The target is a bacterial arsenate reductase.

Target sequence: MTRIYHNPRCGTSRTVLQALQEHGENPEIIEYLKTPPSRDELLRLIADAGLSVRQAVRSKEALYQELKLDDPAVDDERLVAAMLEHPVLINRPFVVTGRGTRLCRPADVLQDIL

Starting binder: MSPSSEEREYKKRIREELNEPIDILMRALTAIARVMRRYGLDEDENYKRIADMLDDLDDIGESLYEELS

Predicted starting complex, target first:
Amino acid sequence: MTRIYHNPRCGTSRTVLQALQEHGENPEIIEYLKTPPSRDELLRLIADAGLSVRQAVRSKEALYQELKLDDPAVDDERLVAAMLEHPVLINRPFVVTGRGTRLCRPADVLQDIL
Amino acid sequence: MSPSSEEREYKKRIREELNEPIDILMRALTAIARVMRRYGLDEDENYKRIADMLDDLDDIGESLYEELS
């Protein structure tokens, strides 16, 4: 089953969704800002995508600096807690297909799991 | 239509007119990145520059949405 953790305000997220649909997929669309992932789900996405926790954080959010998450001494537990408390900090879009999981950023990364 | 309704409708029209051009740019830059990935150039310096341009365009689009909401 194909899933996309989607932000409709994000151009990359829209591009990836369109590419999935053009490929013939009927993805489950999870608007993670409205329906945030659980801790276990988030950790699974990050691990399956082959990312560090820090790589999964959207560092361009103003909140990233406000919470001082850019300090390299901040451990994974605090980063995960921050993302769960403030879903805007979750980078996007994560995509799950039968071939794997990726953070499709830039959108062409999607090709690795189609 | 009240004045605040007219302003909201005006901003909505601008947003709708900007959506397609922004999406066109996103798709064009993504097409370049996709070609580069297909030929194994996804670690090339210019691939990273295209990825940065896509990130910036995302930021522009989201910022414009906020300003026009």
């Amino acid at each position: 089953m194909t899933r996309i953790y989607h932000n409709p305000r994000c151009g990359t997220s829209r591009t990836v969704l369109q590419a999935l649909q053009e490929h013939g997929e009927n993805p489950e669309i999870i608007e993670y800002l409205k329906t945030p992932p659980s801790r276990d789900e988030l950790l699974r996405l990050i691990a399956d995508a082959g990312l560090s926790v820090r790589q999964a954080v959207r560092s361009k959010e103003a909140l990233y600096q406000e919470l001082k998450l850019d300090d390299p001494a901040v451990d994974d537990e605090r980063l995960v807690a921050a993302m769960l408390e403030h879903p805007v900090l979750i980078n996007r879009p994560f995509v799950v297909t039968g071939r794997g999981t990726r953070l499709c950023r830039p959108a062409d990364v999607l090709q690795d799991i189609l | 239509m009240s004045p605040s309704s007219e302003e909201r409708e005006y901003k909505k029209r601008i947003r709708e007119e900007l959506n397609e051009p922004i999406d066109i740019l996103m798709r064009a830059l993504t097409a370049i990145a996709r070609v580069m990935r297909r030929y194994g150039l996804d670690e090339d310096e210019n691939y990273k520059r295209i990825a940065d341009m896509l990130d910036d365009l995302d930021d522009i689009g989201e910022s414009l949405y906020e300003e026009l909401s």

All structures and binding outcomes here are computational predictions, and none has been measured.

## Mutant 1: positions 23 and 37

The starting binder is our first working design, and p.Asp23Lys and p.Arg37Tyr both fall on its helix 1. Asp23 forms a salt bridge with the target's Arg14, while Arg37 pairs with target Asp108 and Asp112 and rests against Val109. As far as predicted binding goes, the pair is severely detrimental and is dropped. No reliable bound structure emerges. Putting lysine opposite an arginine could be responsible, as could taking a positive charge from an acidic patch.

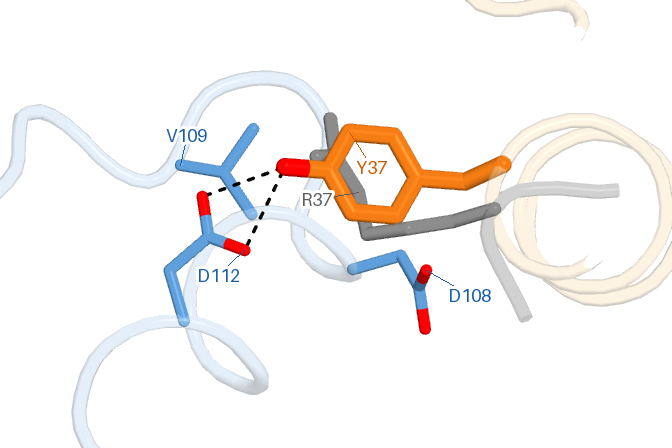
The p.Arg37Tyr edit, with the old side chain in gray, the new one in orange, and target Asp108, Val109 and Asp112 in blue. These views use one predicted model apiece and draw its polar contacts as dashes; only those that persist from model to model count as bonds in the text.

## Mutant 2: position 30

The edit p.Thr30Lys replaces a helix 1 threonine that sits against the target's Thr15, Ala107 and Asp108. Against the working design, it is predicted to make a far poorer binder, so Thr30 stays. The mutant cannot be placed on the target with confidence. Lysine might seem a good partner for Asp108, but this spot probably lacks room for a long side chain.

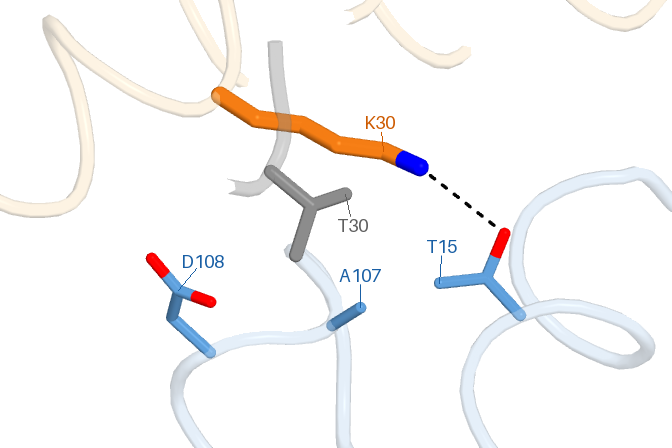
The p.Thr30Lys edit beside target Thr15, Ala107 and Asp108.

## Mutant 3: position 59

On helix 2, p.Asp59Glu lengthens an acid that pairs with the target's Arg58 and Lys60. After the edit, predicted affinity is about level with the working design, which keeps Asp59. Glu59 holds the bridge to Arg58 and lies against Lys60 without pairing with it. These flexible partners can presumably accommodate either length.

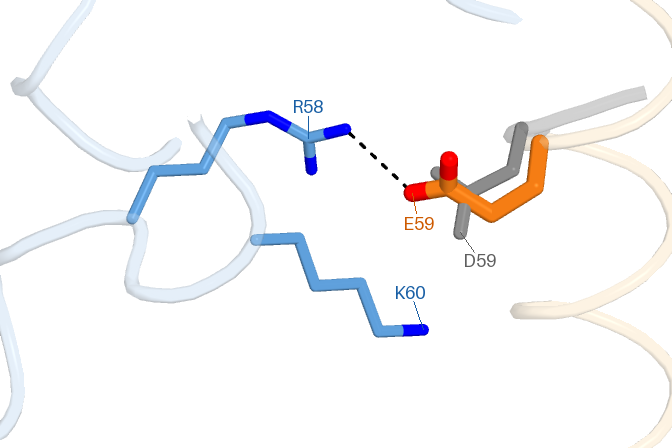
The p.Asp59Glu edit with target Arg58 and Lys60.

## Mutant 4: positions 30 and 33

Here p.Thr30Met and p.Ala33His enlarge neighbors on one face of helix 1. Thr30 touches the target's Thr15, Ala107 and Asp108, and Ala33 also meets Asp108. With both installed, the binder is expected to be greatly inferior, and neither is kept. There is no trustworthy complex to inspect. Crowding where the helix approaches the target is a reasonable guess, though either edit could be the cause.

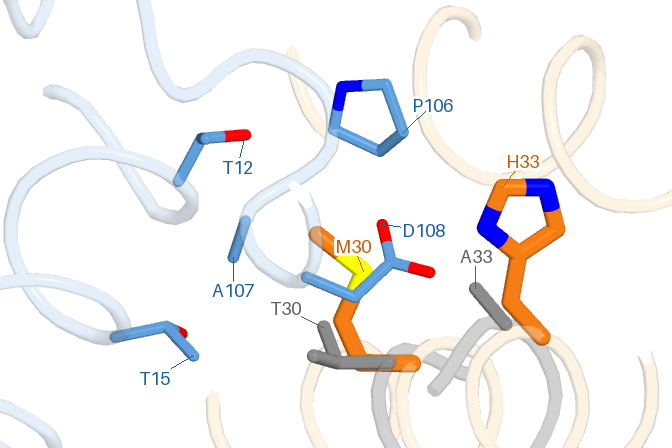
The p.Thr30Met and p.Ala33His edits among target Thr12, Thr15, Pro106, Ala107 and Asp108.

## Mutant 5: position 55

The edit p.Asp55Glu adds a methylene to a helix 2 acid that is salt-bridged to the target's Arg105. What it produces is tighter predicted binding, and this mutant becomes the working design. Glu55 retains Arg105 and also pairs with target Lys60. The extra reach probably lets the carboxylate serve both basic side chains.

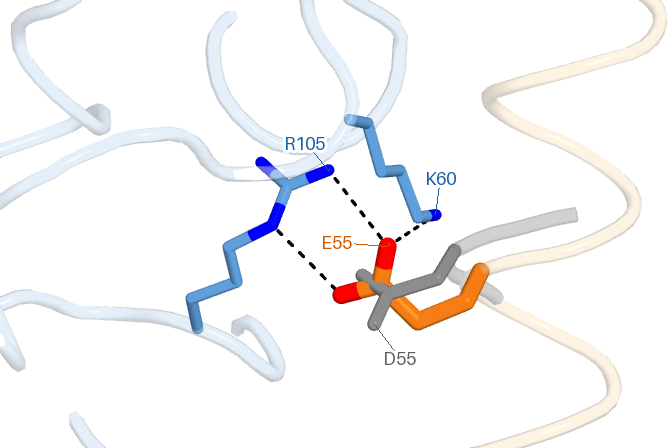
The p.Asp55Glu edit with target Lys60 and Arg105.

## Mutant 6: positions 33 and 65

This mutant combines p.Ala33Phe on helix 1 with p.Tyr65Leu on helix 2. Ala33 rests on the target's Asp108, and Tyr65 on its Arg9. The prediction is strongly unfavorable, and both are discarded.

Phe33 contacts target Pro106 as well as Asp108. Leu65 stays against Arg9 and adds a backbone hydrogen bond to it, and binder Ser69 also bonds to that arginine. However, binder Tyr47 loses its hydrogen bond and packing with Asp108, and binder Arg37 leaves target Val109. The phenyl ring may be displacing its neighbors, though a cost from the leucine cannot be excluded.

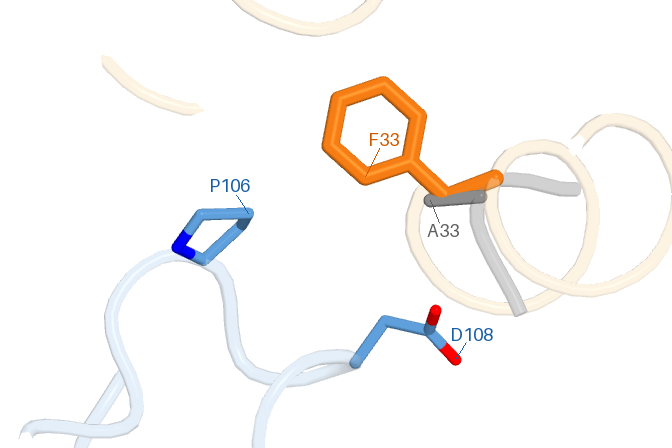
The p.Ala33Phe edit beside target Pro106 and Asp108.

## Mutant 7: position 58

The edit p.Asp58Ser shortens a well-connected helix 2 residue. Asp58 hydrogen-bonds to the backbone of target Gly11 and Thr12 and to the Thr12 side chain, and pairs with target Arg105. For predicted binding, the edit is roughly neutral, and Asp58 stays. Ser58 only grazes those residues and target Cys10. The contacts do not explain this tolerance, though the aspartate's bonds may barely repay the cost of shedding its water.

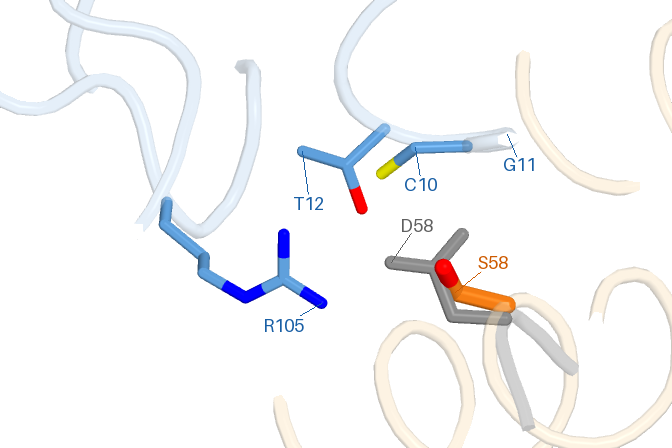
The p.Asp58Ser edit with target Cys10, Gly11, Thr12 and Arg105.

## Mutant 8: position 33

Made alone, p.Ala33Val puts a branched side chain where a methyl meets the target's Asp108. It is predicted to leave a poorer binder than the working design, so alanine remains. Val33 still touches Asp108, and binder Arg37 now packs there too, but binder Thr30 loses that contact. Branching right beside the backbone probably disturbs a close fit, and it also suits a helix less well.

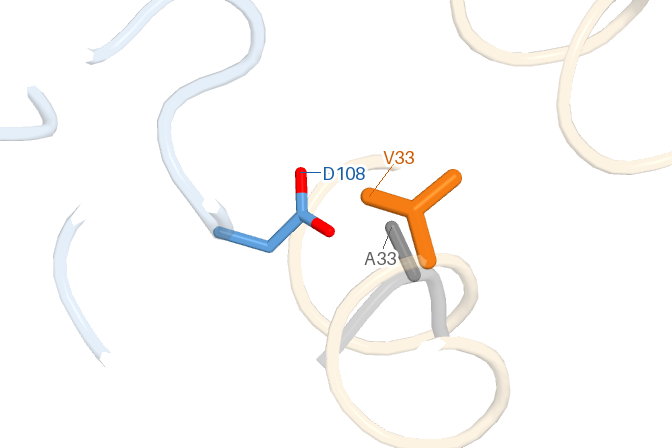
The p.Ala33Val edit next to target Asp108.

## Mutant 9: positions 27 and 55

Next come p.Arg27Lys and p.Glu55Arg. Arg27, on helix 1, lies against the target's Gln18 and hydrogen-bonds to it, while Glu55 bridges target Lys60 and Arg105. After these edits the binder shows a loss in predicted affinity, and neither is carried forward.

Lys27 finds a salt bridge with target Glu22, and binder Tyr65 gains a hydrogen bond to target Arg9. Arg55, though, gives up the glutamate's bridges and brings positive charge close to Lys60. That reversal is the likelier cause, although it is not tested alone.

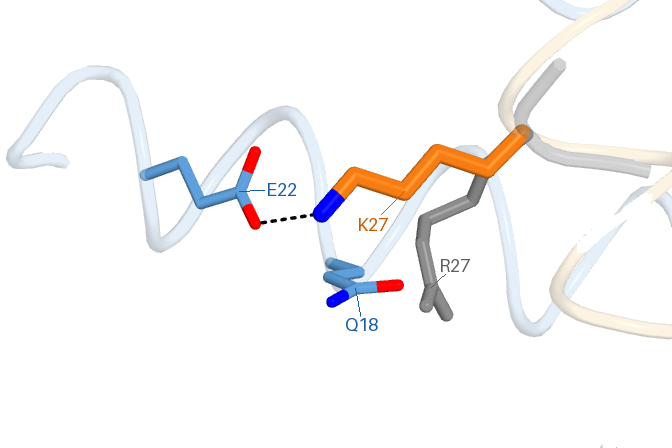
The p.Arg27Lys edit with target Gln18 and Glu22.

## Mutant 10: position 59

The edit p.Asp59Asn neutralizes an acid that, in the working design, touches and pairs with the target's Lys60. With it installed, the binder is predicted to be about equivalent, and Asp59 is retained. Asn59 still leans on Lys60 without the salt bridge, and binder Tyr65 picks up a hydrogen bond to target Arg9. Taken with the glutamate result, this suggests that neither exact length nor charge matters much here.

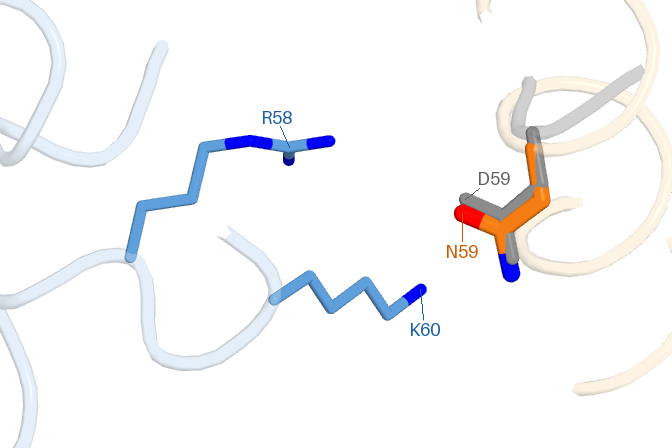
The p.Asp59Asn edit near target Arg58 and Lys60.

## Mutant 11: position 35

On helix 1, p.Val35Thr swaps a methyl for a hydroxyl in a residue with no persistent target contact. The result is essentially unaltered binding in the prediction, and the working design stands. Thr35 does not engage the target either, and its similar shape probably leaves the helix much as it was.

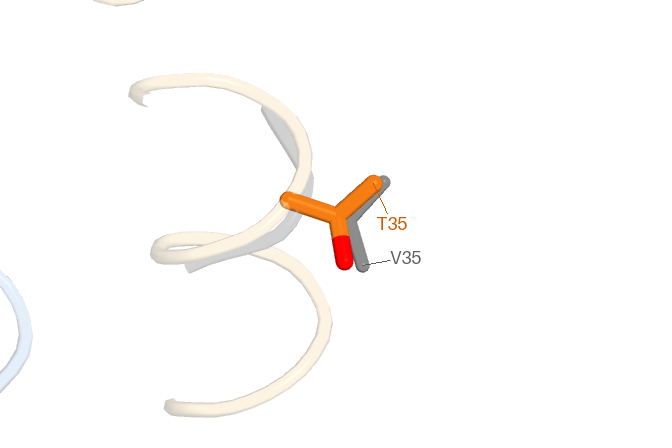
The p.Val35Thr edit, with no target residue near enough to draw.

## Mutant 12: positions 9 and 19

The edits p.Glu9Ala and p.Asn19Ile replace polar helix 1 residues, neither in regular contact with the target. The predicted effect on binding is favorable, and both join Glu55 in the working design.

Ala9 remains out of contact and Ile19 just brushes the target's Arg14, so the contacts explain little. Each new residue generally favors a helix more than the one it replaces, which might steady helix 1. The gain cannot be assigned to either alone.

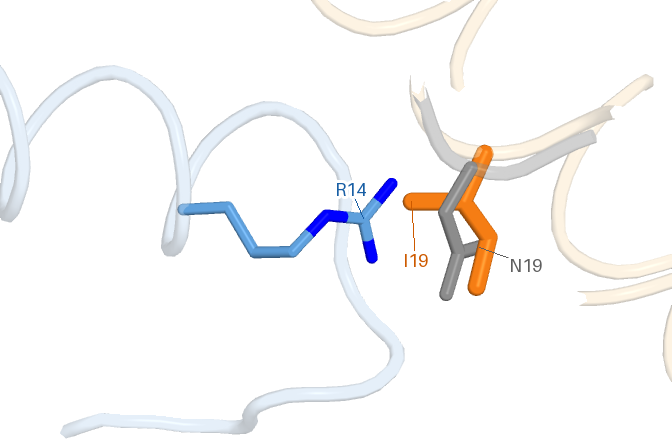
The p.Asn19Ile edit near target Arg14.

## Mutant 13: position 58

Now p.Asp58Ser is made in the updated working design, where Asp58 nestles against target Gly11 and Thr12, hydrogen-bonds to both and pairs with Arg105. As far as modelled binding goes, it is again about neutral and is not adopted. Ser58 makes only glancing contact with these residues and target Cys10. The repeat supports the idea that Asp58 contributes less than its bonding suggests.

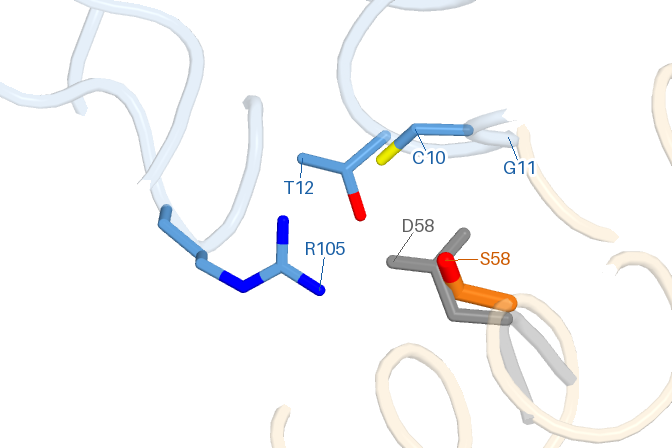
The p.Asp58Ser edit beside target Cys10, Gly11, Thr12 and Arg105.

## Mutant 14: positions 2 and 49

This mutant pairs p.Ser2Ile, in the N-terminal loop, with p.Arg49Lys on helix 2. Neither original residue has a lasting contact with the target. The pair is predicted to leave binding much the same, so the working design is unchanged. The replacements find no target partner either, which probably accounts for the indifference.

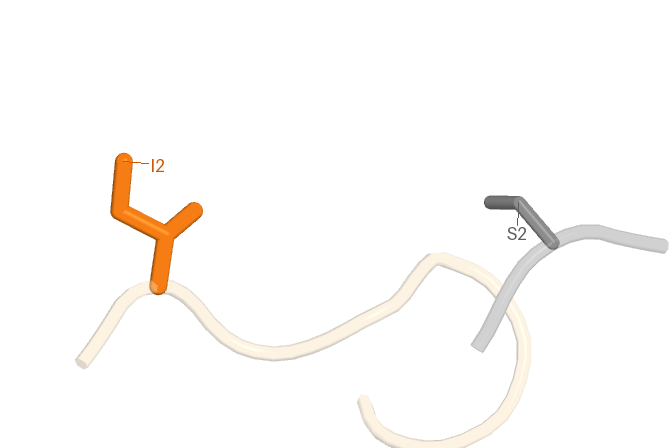
The p.Ser2Ile edit, with the old binder overlaid on the new pose and no target residue close enough to draw.

## Mutant 15: positions 10 and 63

The edits p.Tyr10Glu and p.Ser63Asp add an acid to each helix, at sites that do not consistently touch the target. Afterward, expected affinity is on a par with the working design, and neither is kept. The new acids stay unengaged, although binder Asp23 now also packs against target Arg14. Extra negative charge seems to offer little without a partner in reach.

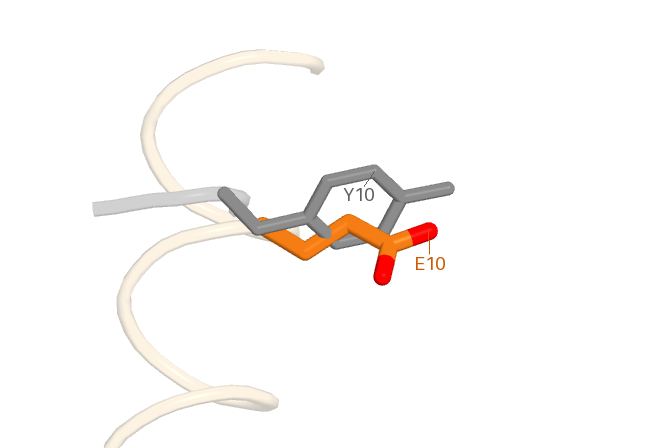
The p.Tyr10Glu edit, with no target residue within drawing distance.

## Mutant 16: positions 19 and 59

Here p.Ile19Val trims the residue that skims the target's Arg14, and p.Asp59Glu extends the acid paired with its Lys60. With both installed, the binder is computed to be roughly equivalent, so Ile19 and Asp59 remain.

Val19 and binder Asp23 settle against Arg14, and Glu59 switches its bridge to target Arg58. Binder Asp58 loses its packing on target Gly11 and its bond to the Thr12 backbone. These look like small exchanges with little net value.

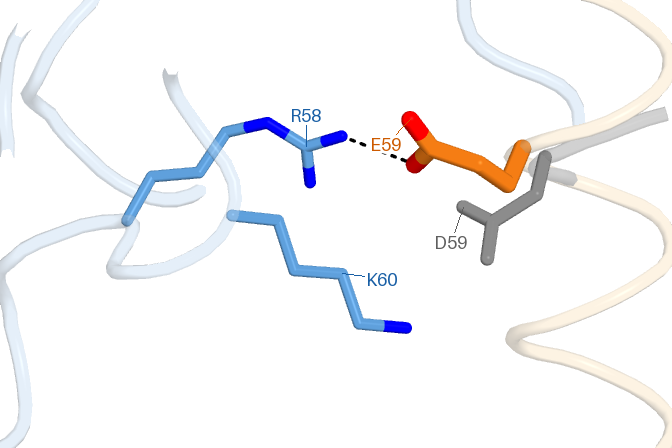
The p.Asp59Glu edit alongside target Arg58 and Lys60.

## Mutant 17: position 23

The edit p.Asp23Val replaces the helix 1 acid that pairs with the target's Arg14. What it produces is weaker predicted binding, and Asp23 stays. Val23 scarcely reaches the arginine and cannot complement its charge. The salt bridge therefore probably matters, which also fits the large loss when lysine occupies this site in mutant 1.

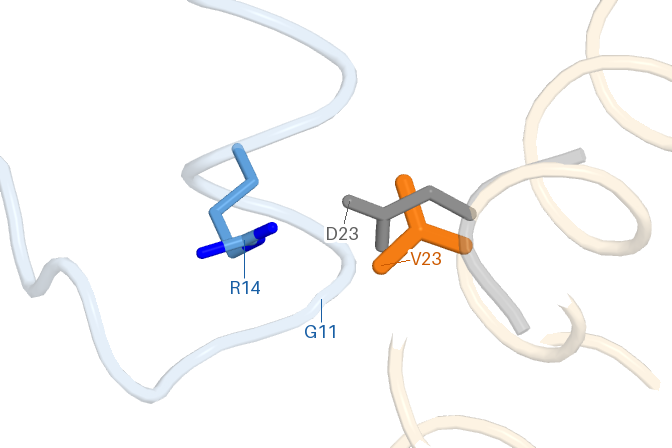
The p.Asp23Val edit with target Gly11 and Arg14.

## Mutant 18: positions 54 and 58

On helix 2, p.Leu54Val accompanies p.Asp58Asn. Leu54 lightly touches the target's Pro106, while Asp58 engages its Gly11, Thr12 and Arg105. The prediction for the pair is unfavorable, and both are set aside.

Val54 falls out of steady contact. Asn58 keeps the hydrogen bonds to the Gly11 and Thr12 backbone but loses the packing, the bond to the Thr12 side chain and the salt bridge. Binder Glu62 also moves clear of target Glu61. Since serine is tolerated at 58, lost charge alone is a poor explanation. Valine may unsettle the helix, or asparagine may fit awkwardly.

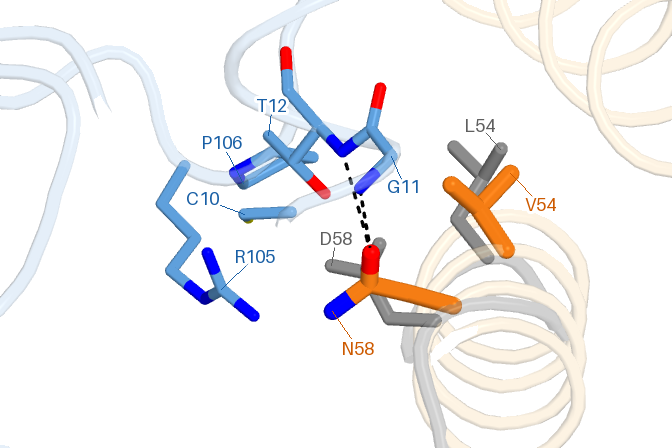
The p.Asp58Asn and p.Leu54Val edits with target Cys10, Gly11, Thr12, Arg105 and Pro106.

## Mutant 19: positions 33 and 62

This mutant carries p.Ala33Pro and p.Glu62Met. Ala33 meets the target's Asp108, while Glu62, on helix 2, bridges target Arg58 and Arg92 but lies near the like-charged Glu61. For predicted binding, the combination is about neutral and is not taken up.

Pro33 keeps the Asp108 contact, and Met62 rests on target Arg9. Binder Asp23 and Glu55 gain packing on target Arg14 and Lys60 respectively, while binder Thr30 leaves target Thr15 and binder Asp58 loosens on target Gly11 and Thr12. Proline usually strains a helix, but its compact ring may fit here, or the two edits may offset each other.

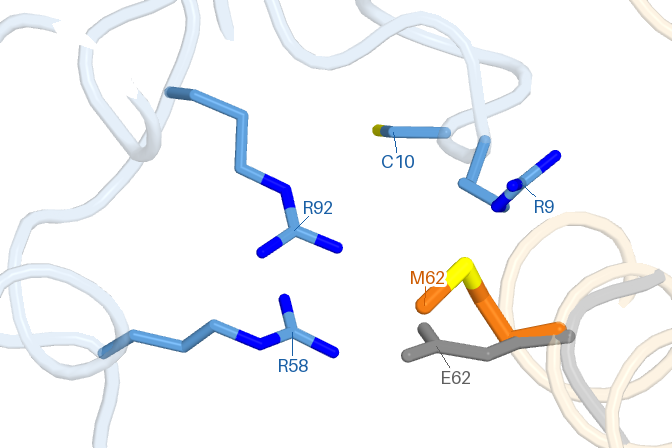
The p.Glu62Met edit among target Arg9, Cys10, Arg58 and Arg92.

## What this target wants

The best design overall is mutant 12, which carries p.Glu9Ala, p.Asn19Ile and p.Asp55Glu. It is predicted to bind better than the starting binder, and its interface is modelled with confidence.

Final binder: MSPSSEERAYKKRIREELIEPIDILMRALTAIARVMRRYGLDEDENYKRIADMLEDLDDIGESLYEELS

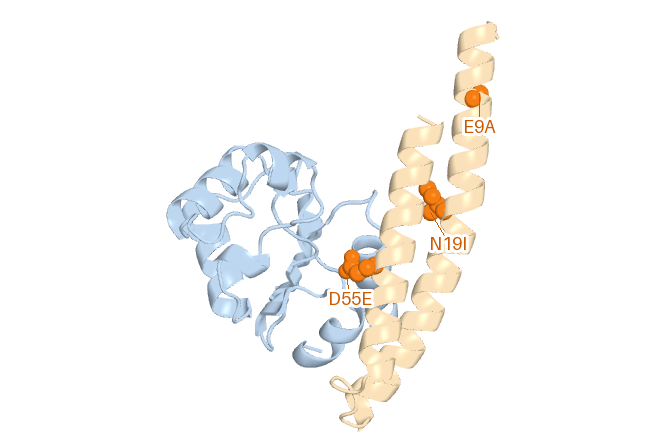
The whole final complex, with the target in pale blue, the binder in pale orange and the side chains that differ from the start as orange spheres.

The predictions favor binder acids placed within reach of the target's basic residues: aspartate at 23 for Arg14, and glutamate in preference to aspartate at 55, where it spans Lys60 and Arg105. Around the target's Asp108 they favor compact binder residues, with threonine at 30 and alanine at 33. Binder Arg37 and Tyr47 supply salt bridges and hydrogen bonding in that acidic patch and look worth preserving, though neither is tested alone. Binder Met26, Arg27, Arg34 and Tyr65 add packing of undetermined value, and Ala9 with Ile19 is favored as a pair despite scant contact.

There is more latitude at binder position 58, which accepts serine, and at 59, which accepts glutamate or asparagine. The same may hold at 62, so a modelled salt bridge need not be essential. The predictions argue against long side chains at 30, branched or aromatic ones at 33, removing the acid at 23, and positive charge at 23 or 55, though some of that evidence comes from paired edits.